Engineering a minibinder against a CPCC family cysteine-rich protein

The starting design is an 81-residue minibinder that lays its second and third helices against a CPCC family cysteine-rich protein from an unclassified Phenylobacterium, at a site made mostly of loops.

Target sequence: MTAETERTPSWPCACCGCATLKFSPWEDGHEGCPVCCWTDDQVQSRDPNFPGGANDVSLSEARENYRKLGVSDPQWIAYARPPRPDETPV

Starting binder sequence: MKNYNVEEAIEKLEKILQKFAGKSRLAPIFFKQFIKIVKSAKNKEELLELLVKSARRFAESQEDEDFSKEEFIDSIKKVLQ

Folding the sequences together gives this model.
Amino acid sequence: MTAETERTPSWPCACCGCATLKFSPWEDGHEGCPVCCWTDDQVQSRDPNFPGGANDVSLSEARENYRKLGVSDPQWIAYARPPRPDETPV
Amino acid sequence: MKNYNVEEAIEKLEKILQKFAGKSRLAPIFFKQFIKIVKSAKNKEELLELLVKSARRFAESQEDEDFSKEEFIDSIKKVLQ
């Protein structure tokens, strides 16, 4: 185990549901998910249809994009990746 | 009403990210977050507070052992110099 892994991902991304977030979404947010590229945003999490904030698309739209394309927003398609086994939603 | 130059700050942030994290898959996404912070912050003090907070989250996400968290954060703190 390296010192770089002391803060284990433990919170699900609001968009894809994968356990990828290292910081609690209840405190500050703005963490980016390495699977779907969604940026955690408290306002968009509380109002899934809000199209602004940290992301250019609403959470509802991002969830649809993830289901169809594997990414929260098509502009990030080159940066998305599949979840690792320990990141998958249970 | 801003007491800093938005375009200058964005250009410096891009260079900092390329210098420290040009290989990071998340760098473009965090750059977009930095741009949003630069455009939305009310003043220099709020800008630096929000940038440093966001930069710390990016730094904790880096798996590259050669990435220096301290030097990166220091560079972000000096973005308006």

Binder helix 2 runs past the target's P34, C37, W76 and Y79 and pairs lysines with its D56. Helix 3 meets target K22, F23, D28 and G29, while binder loops reach target R81 and R84. All structures here are computed, so every effect on binding is a prediction rather than a measurement. Each mutant is made from, and compared with, the best design so far, called the parent.

The first change, E63Q, alters a binder loop residue that forms a salt bridge with target R84. Predicted affinity decreases, and E63 stays. The glutamine cannot be placed reliably, but a neutral amide cannot make a salt bridge, so the lost charge is a plausible cause.

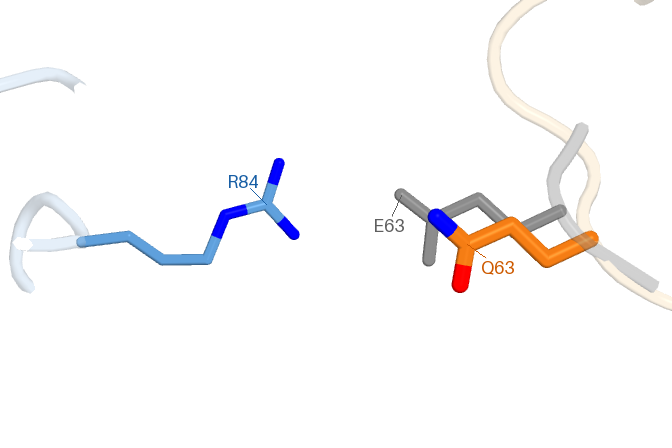
E63Q beside target R84, with the old side chain in gray, the new one in orange and the target in blue. Each close-up shows one of several predicted models, with close polar atoms joined by dashes; a bond that most other predictions lack is treated as absent in the text.

In helix 2, K32 pairs with target D56 and rests against target W76. With K32R, predicted affinity is essentially unchanged, and the parent stands. The arginine's position is uncertain, though as another long, positive side chain it may serve much as lysine does.

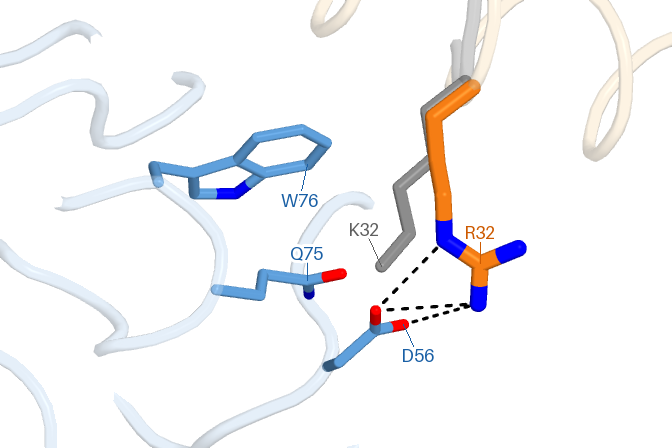
K32R with target D56, Q75 and W76.

M1G removes the side chain of the binder's first residue, which has no lasting contact with the target. Predicted affinity holds level, and the change is not kept. Glycine makes no steady contact either, which probably explains the indifference.

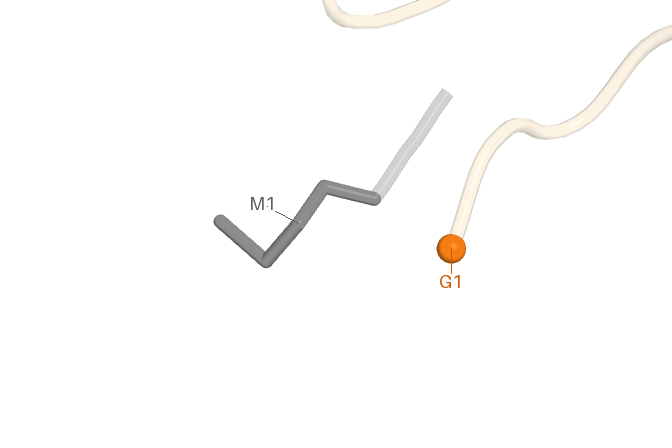
M1G, with no target residue near enough to show.

P28Y replaces a proline early in helix 2 that lies against target Y79. Predicted affinity falls, so proline remains. The model leaves the tyrosine's placement unresolved; its much larger ring may not fit where the compact proline sits.

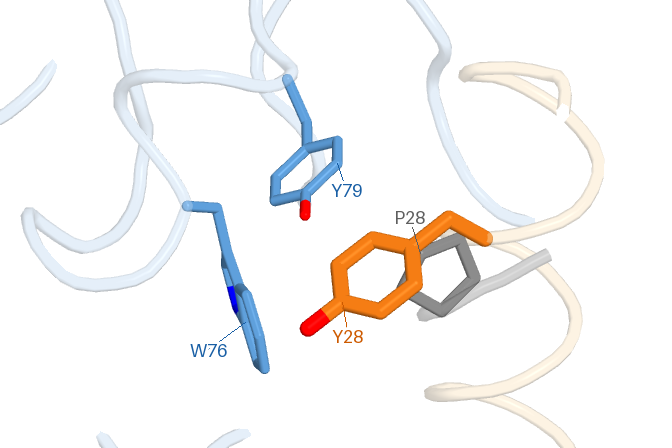
P28Y with target W76 and Y79.

K32H changes the lysine that touches target D56 and W76. Predicted affinity increases, and this mutant becomes the parent. Histidine hydrogen-bonds to D56 in place of the salt bridge and still lies against W76. A compact, polar ring may suit this pairing of a carboxylate and an indole better than a flexible lysine or arginine. Elsewhere, binder R57 gains contact with target H30, while binder K36 loses its hydrogen bond to target A54 and binder E63 its bridge to target R84.

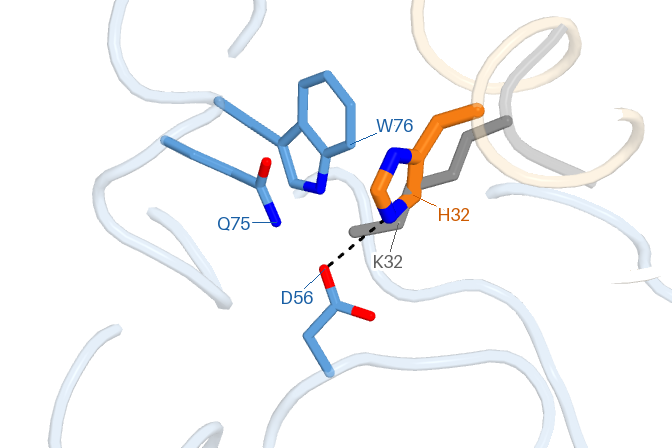
K32H with target D56, Q75 and W76.

One turn along helix 2, K36 hydrogen-bonds to the backbone of target G53, touches A54 and forms a salt bridge with D56. The K36D mutant shows a fall in predicted affinity and is dropped. No dependable arrangement emerges for the aspartate, but a short acid would be expected to forfeit the salt bridge and repel D56.

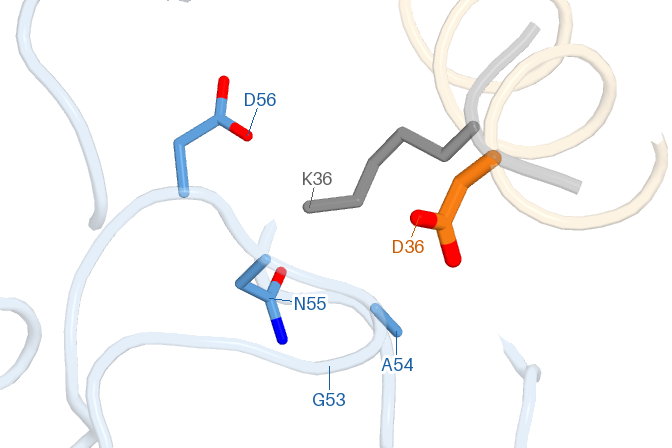
K36D with target G53, A54, N55 and D56.

R25L changes the loop arginine just before helix 2, which hydrogen-bonds to the backbone of target P34 and Y79 and lies against the similarly charged R81. Predicted affinity decreases, and arginine is retained. Leucine only grazes Y79. In this parent, the lost contacts apparently outweigh any relief from charge repulsion.

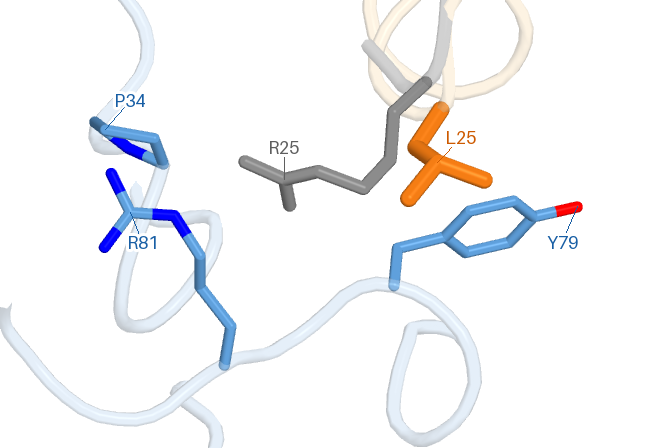
R25L with target P34, Y79 and R81.

R25V puts a smaller, branched side chain in place of the same arginine, with its backbone bonds and R81 contact. Predicted affinity again falls, leaving the parent in place. Where valine sits is unclear, but its side chain, like leucine's, cannot donate hydrogen bonds, which may be the cost.

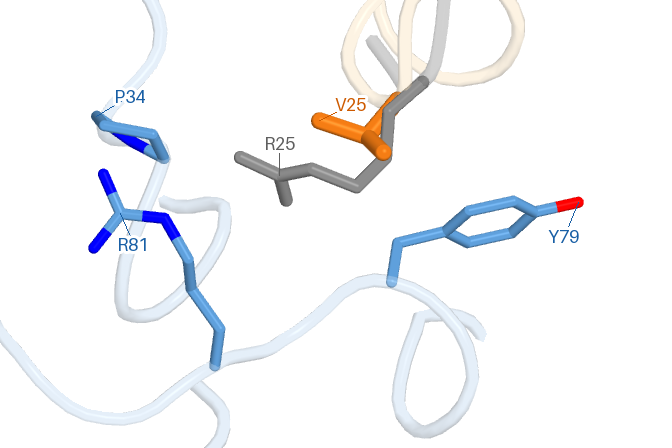
R25V with target P34, Y79 and R81.

I29, in helix 2, nestles among target C37, W76 and Y79. I29P leaves predicted affinity about the same and is not adopted. Proline touches the same residues, while binder L26 gains contact with target P34 and binder F30 with target G32 and C33. Proline often disrupts helices, but is probably tolerated here because it lies near the helix start and still offers a nonpolar surface.

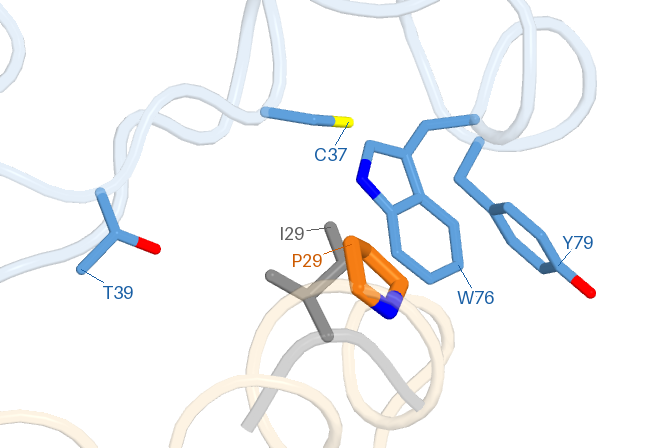
I29P with target C37, T39, W76 and Y79.

S61H replaces a helix 3 serine that only brushes target K22. Predicted affinity rises sharply, making K32H/S61H the parent. The histidine fits against target K22, E31 and P34 and hydrogen-bonds to E31. Binder R25, L26 and Q33 also gain packing against target Y79, P34 and T39, respectively. The ring seems to fill space that serine left empty while giving the target's carboxylate a polar partner.

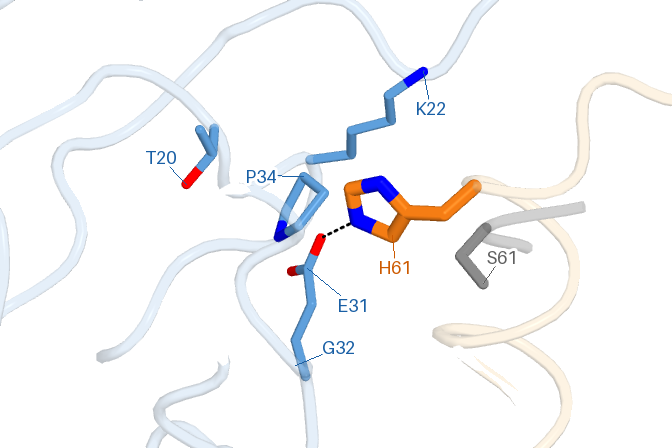
S61H with target T20, K22, E31, G32 and P34.

Q33, in helix 2, lies against target T39 and A54 and hydrogen-bonds to the A54 backbone. Q33H brings a large decrease in predicted affinity, so glutamine stays. Histidine keeps the packing but bonds to target H30 instead. New contacts from binder F58 to target G32 and binder E63 to target R81 do not compensate, suggesting that glutamine's reach to the A54 backbone matters.

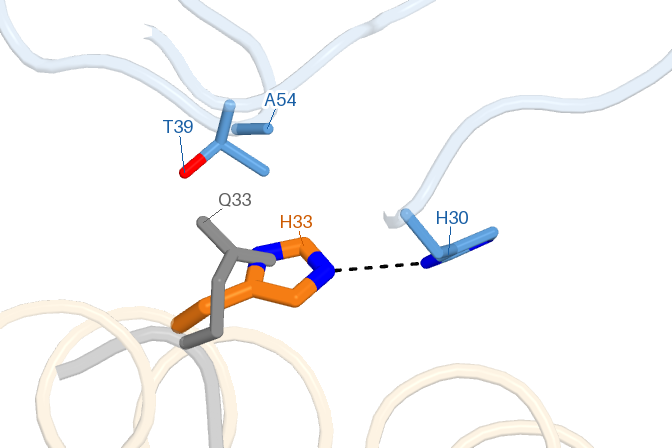
Q33H with target H30, T39 and A54.

E60P alters a helix 3 glutamate that rests on target F23 and hydrogen-bonds through its own backbone to target K22. Predicted affinity falls steeply, and the mutant is discarded. Proline touches K22 but loses the hydrogen bond and the F23 contact, although binder E63 gains a bridge to target R81. This far into a helix, proline probably distorts the backbone, right beside binder H61.

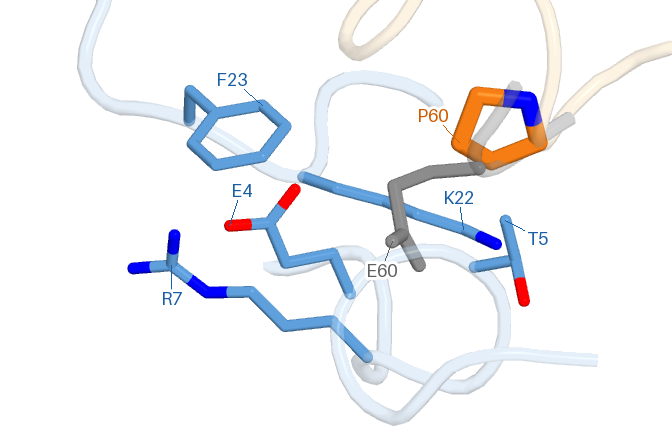
E60P with target E4, T5, R7, K22 and F23.

R25L is now made in the parent carrying H61, where the arginine bonds to the backbone of target P34 and Y79 and lies against Y79 and R81. Predicted affinity hardly moves, and R25 stays. Leucine merely skims target A78 and Y79, but binder F30 gains contact with target E31 and G32. That packing, or the support of H61, may offset the earlier penalty: the effect of a change can depend on its background.

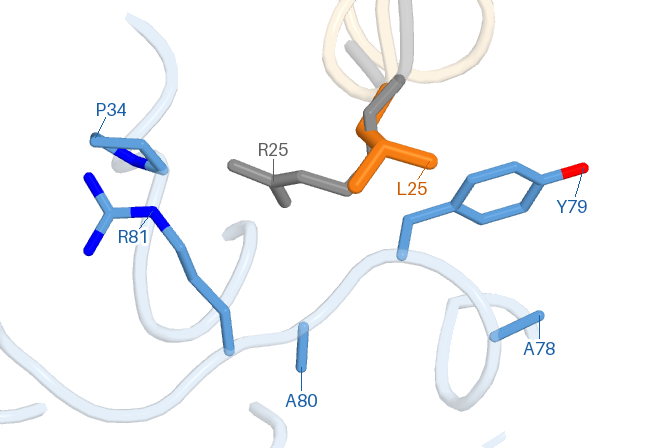
R25L with target P34, A78, Y79, A80 and R81.

H61Q exchanges the ring lying against target K22, E31 and P34 for an amide. Predicted affinity decreases greatly, and histidine is retained. Glutamine still touches and hydrogen-bonds to E31, and adds a bond to the target's G32 backbone, but no longer packs against K22 or P34. Binder R25 also loses its bond to P34, and binder Q33 its contact with target T39. Hydrogen bonding alone thus seems insufficient without the ring's broad contact.

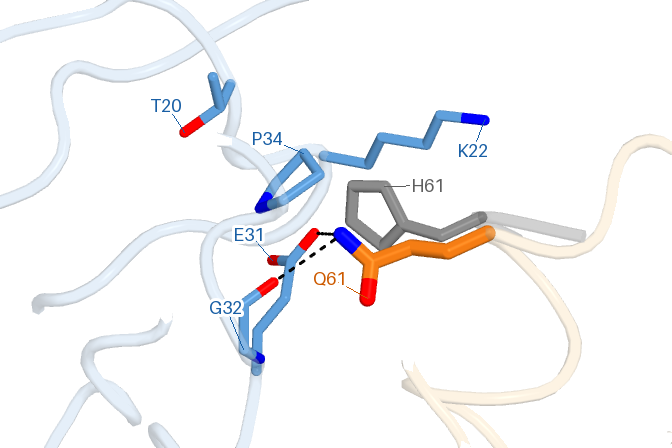
H61Q with target T20, K22, E31, G32 and P34.

E60D shortens the glutamate that meets target K22 and F23 while preserving its charge. Predicted affinity falls, and the parent is kept. Aspartate makes the same contacts, so these do not explain the result. Its weaker preference for helices may contribute, as may a shift of binder R25 from target P34 and R81 toward A80.

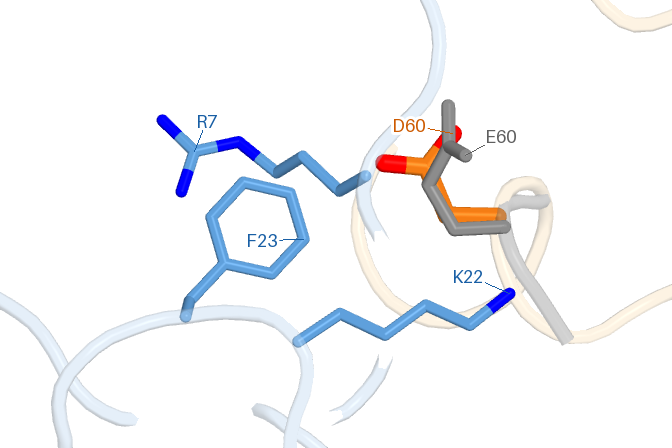
E60D with target R7, K22 and F23.

I29P is made again in the present parent, whose isoleucine still touches target C37, W76 and Y79. Once more predicted affinity is about level, and isoleucine stays. Proline preserves those contacts, and binder F30 gains packing against target G32, C33 and C37. This patch appears to accept either nonpolar shape.

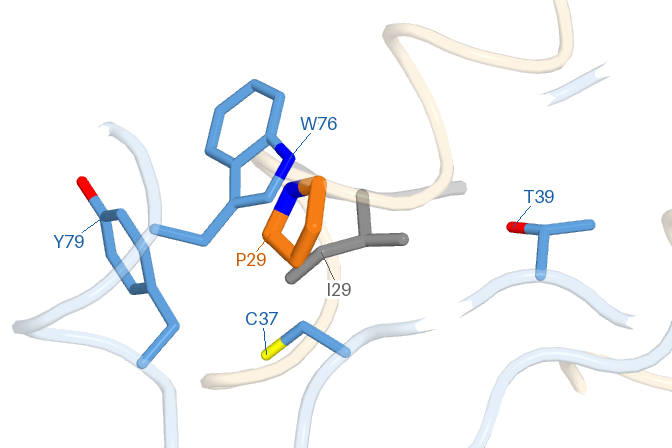
I29P with target C37, T39, W76 and Y79.

R57, in helix 3, stretches along target F23, H30 and E31 and hydrogen-bonds to the G29 backbone. With R57Y, predicted affinity falls by a wide margin, so arginine remains. Tyrosine reproduces these contacts and also packs against G29, while binder R25 shifts from target P34 and R81 toward A80. The local contacts offer no clear explanation; one possibility is the loss of positive charge near the target's acidic D28 and E31.

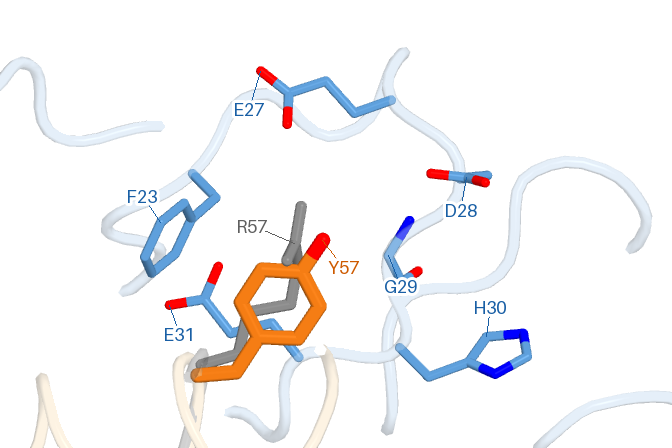
R57Y with target F23, E27, D28, G29, H30 and E31.

E60T places threonine where glutamate touches target F23 and makes its backbone bond to K22. A decrease in predicted affinity follows, and the change is dropped. Threonine keeps both interactions and adds packing against K22, so lost contacts are not the evident cause. Its side chain branches next to the backbone, which tends to destabilize a helix.

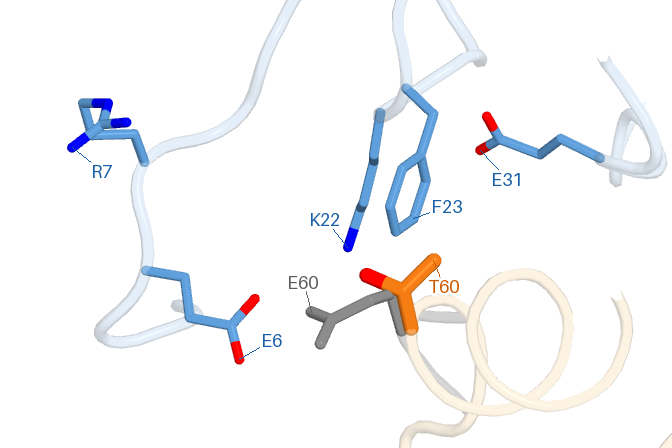
E60T with target E6, R7, K22, F23 and E31.

E60K reverses the charge of that same glutamate beside target K22 and F23. Predicted affinity shows no clear change, and the parent stands. Lysine lies against both residues without the backbone hydrogen bond. Binder F30 gains contact with target E31 and G32, and binder R25 trades its bond to target P34 for one to A80. Taken together, the mutants at position 60 suggest that a long, helix-favoring side chain matters more than the charge or that backbone bond.

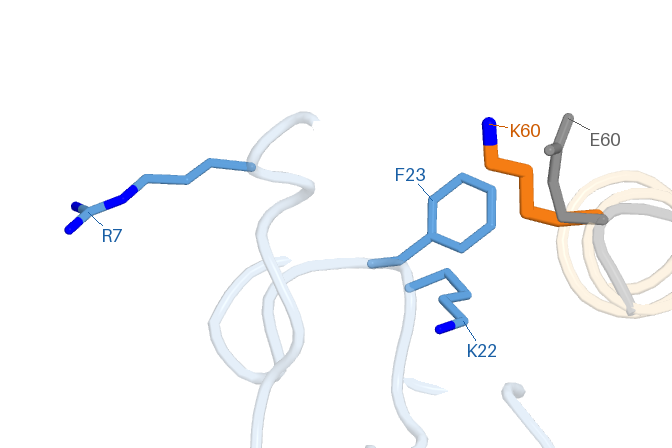
E60K with target R7, K22 and F23.

The best design overall is K32H/S61H, with a confidently modeled interface and a predicted affinity far above that of the starting design.

Final binder sequence: MKNYNVEEAIEKLEKILQKFAGKSRLAPIFFHQFIKIVKSAKNKEELLELLVKSARRFAEHQEDEDFSKEEFIDSIKKVLQ

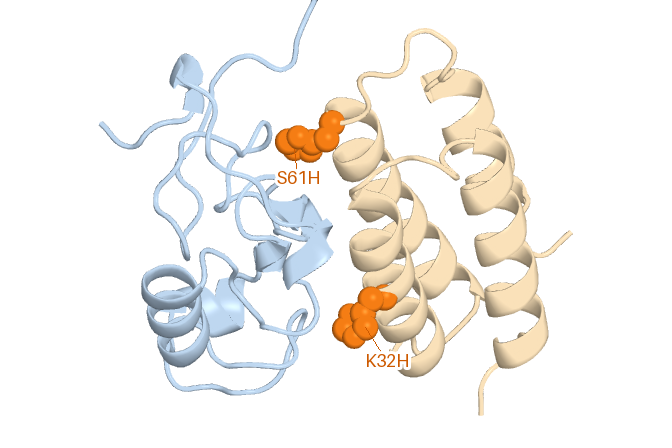
The final complex, with the target in pale blue, the binder in pale orange and the K32H/S61H side chains as orange spheres.

For this target, the predictions favor histidine at binder position 61, filling the space by target K22, E31 and P34, and at position 32, linking target D56 and W76. On helix 2 they also favor glutamine at 33 for the target's A54 backbone, lysine at 36 for its D56, and nonpolar residues by its aromatic patch: proline at 28, and isoleucine or proline at 29. Helix 3 does best with arginine at 57, near the target's acidic residues, and a long side chain such as glutamate or lysine at 60, against target F23. In the binder's loops, glutamate is preferred to glutamine at 63, and arginine is the safer choice at 25, although leucine is tolerated once H61 is present. Binder L26 and K53 contact target P34 and D28, respectively, but remain untested.

The predictions weigh most heavily against serine or glutamine at 61, histidine at 33, tyrosine at 57 and proline at 60. They also disfavor aspartate at 36, tyrosine at 28, valine at 25, and aspartate or threonine at 60.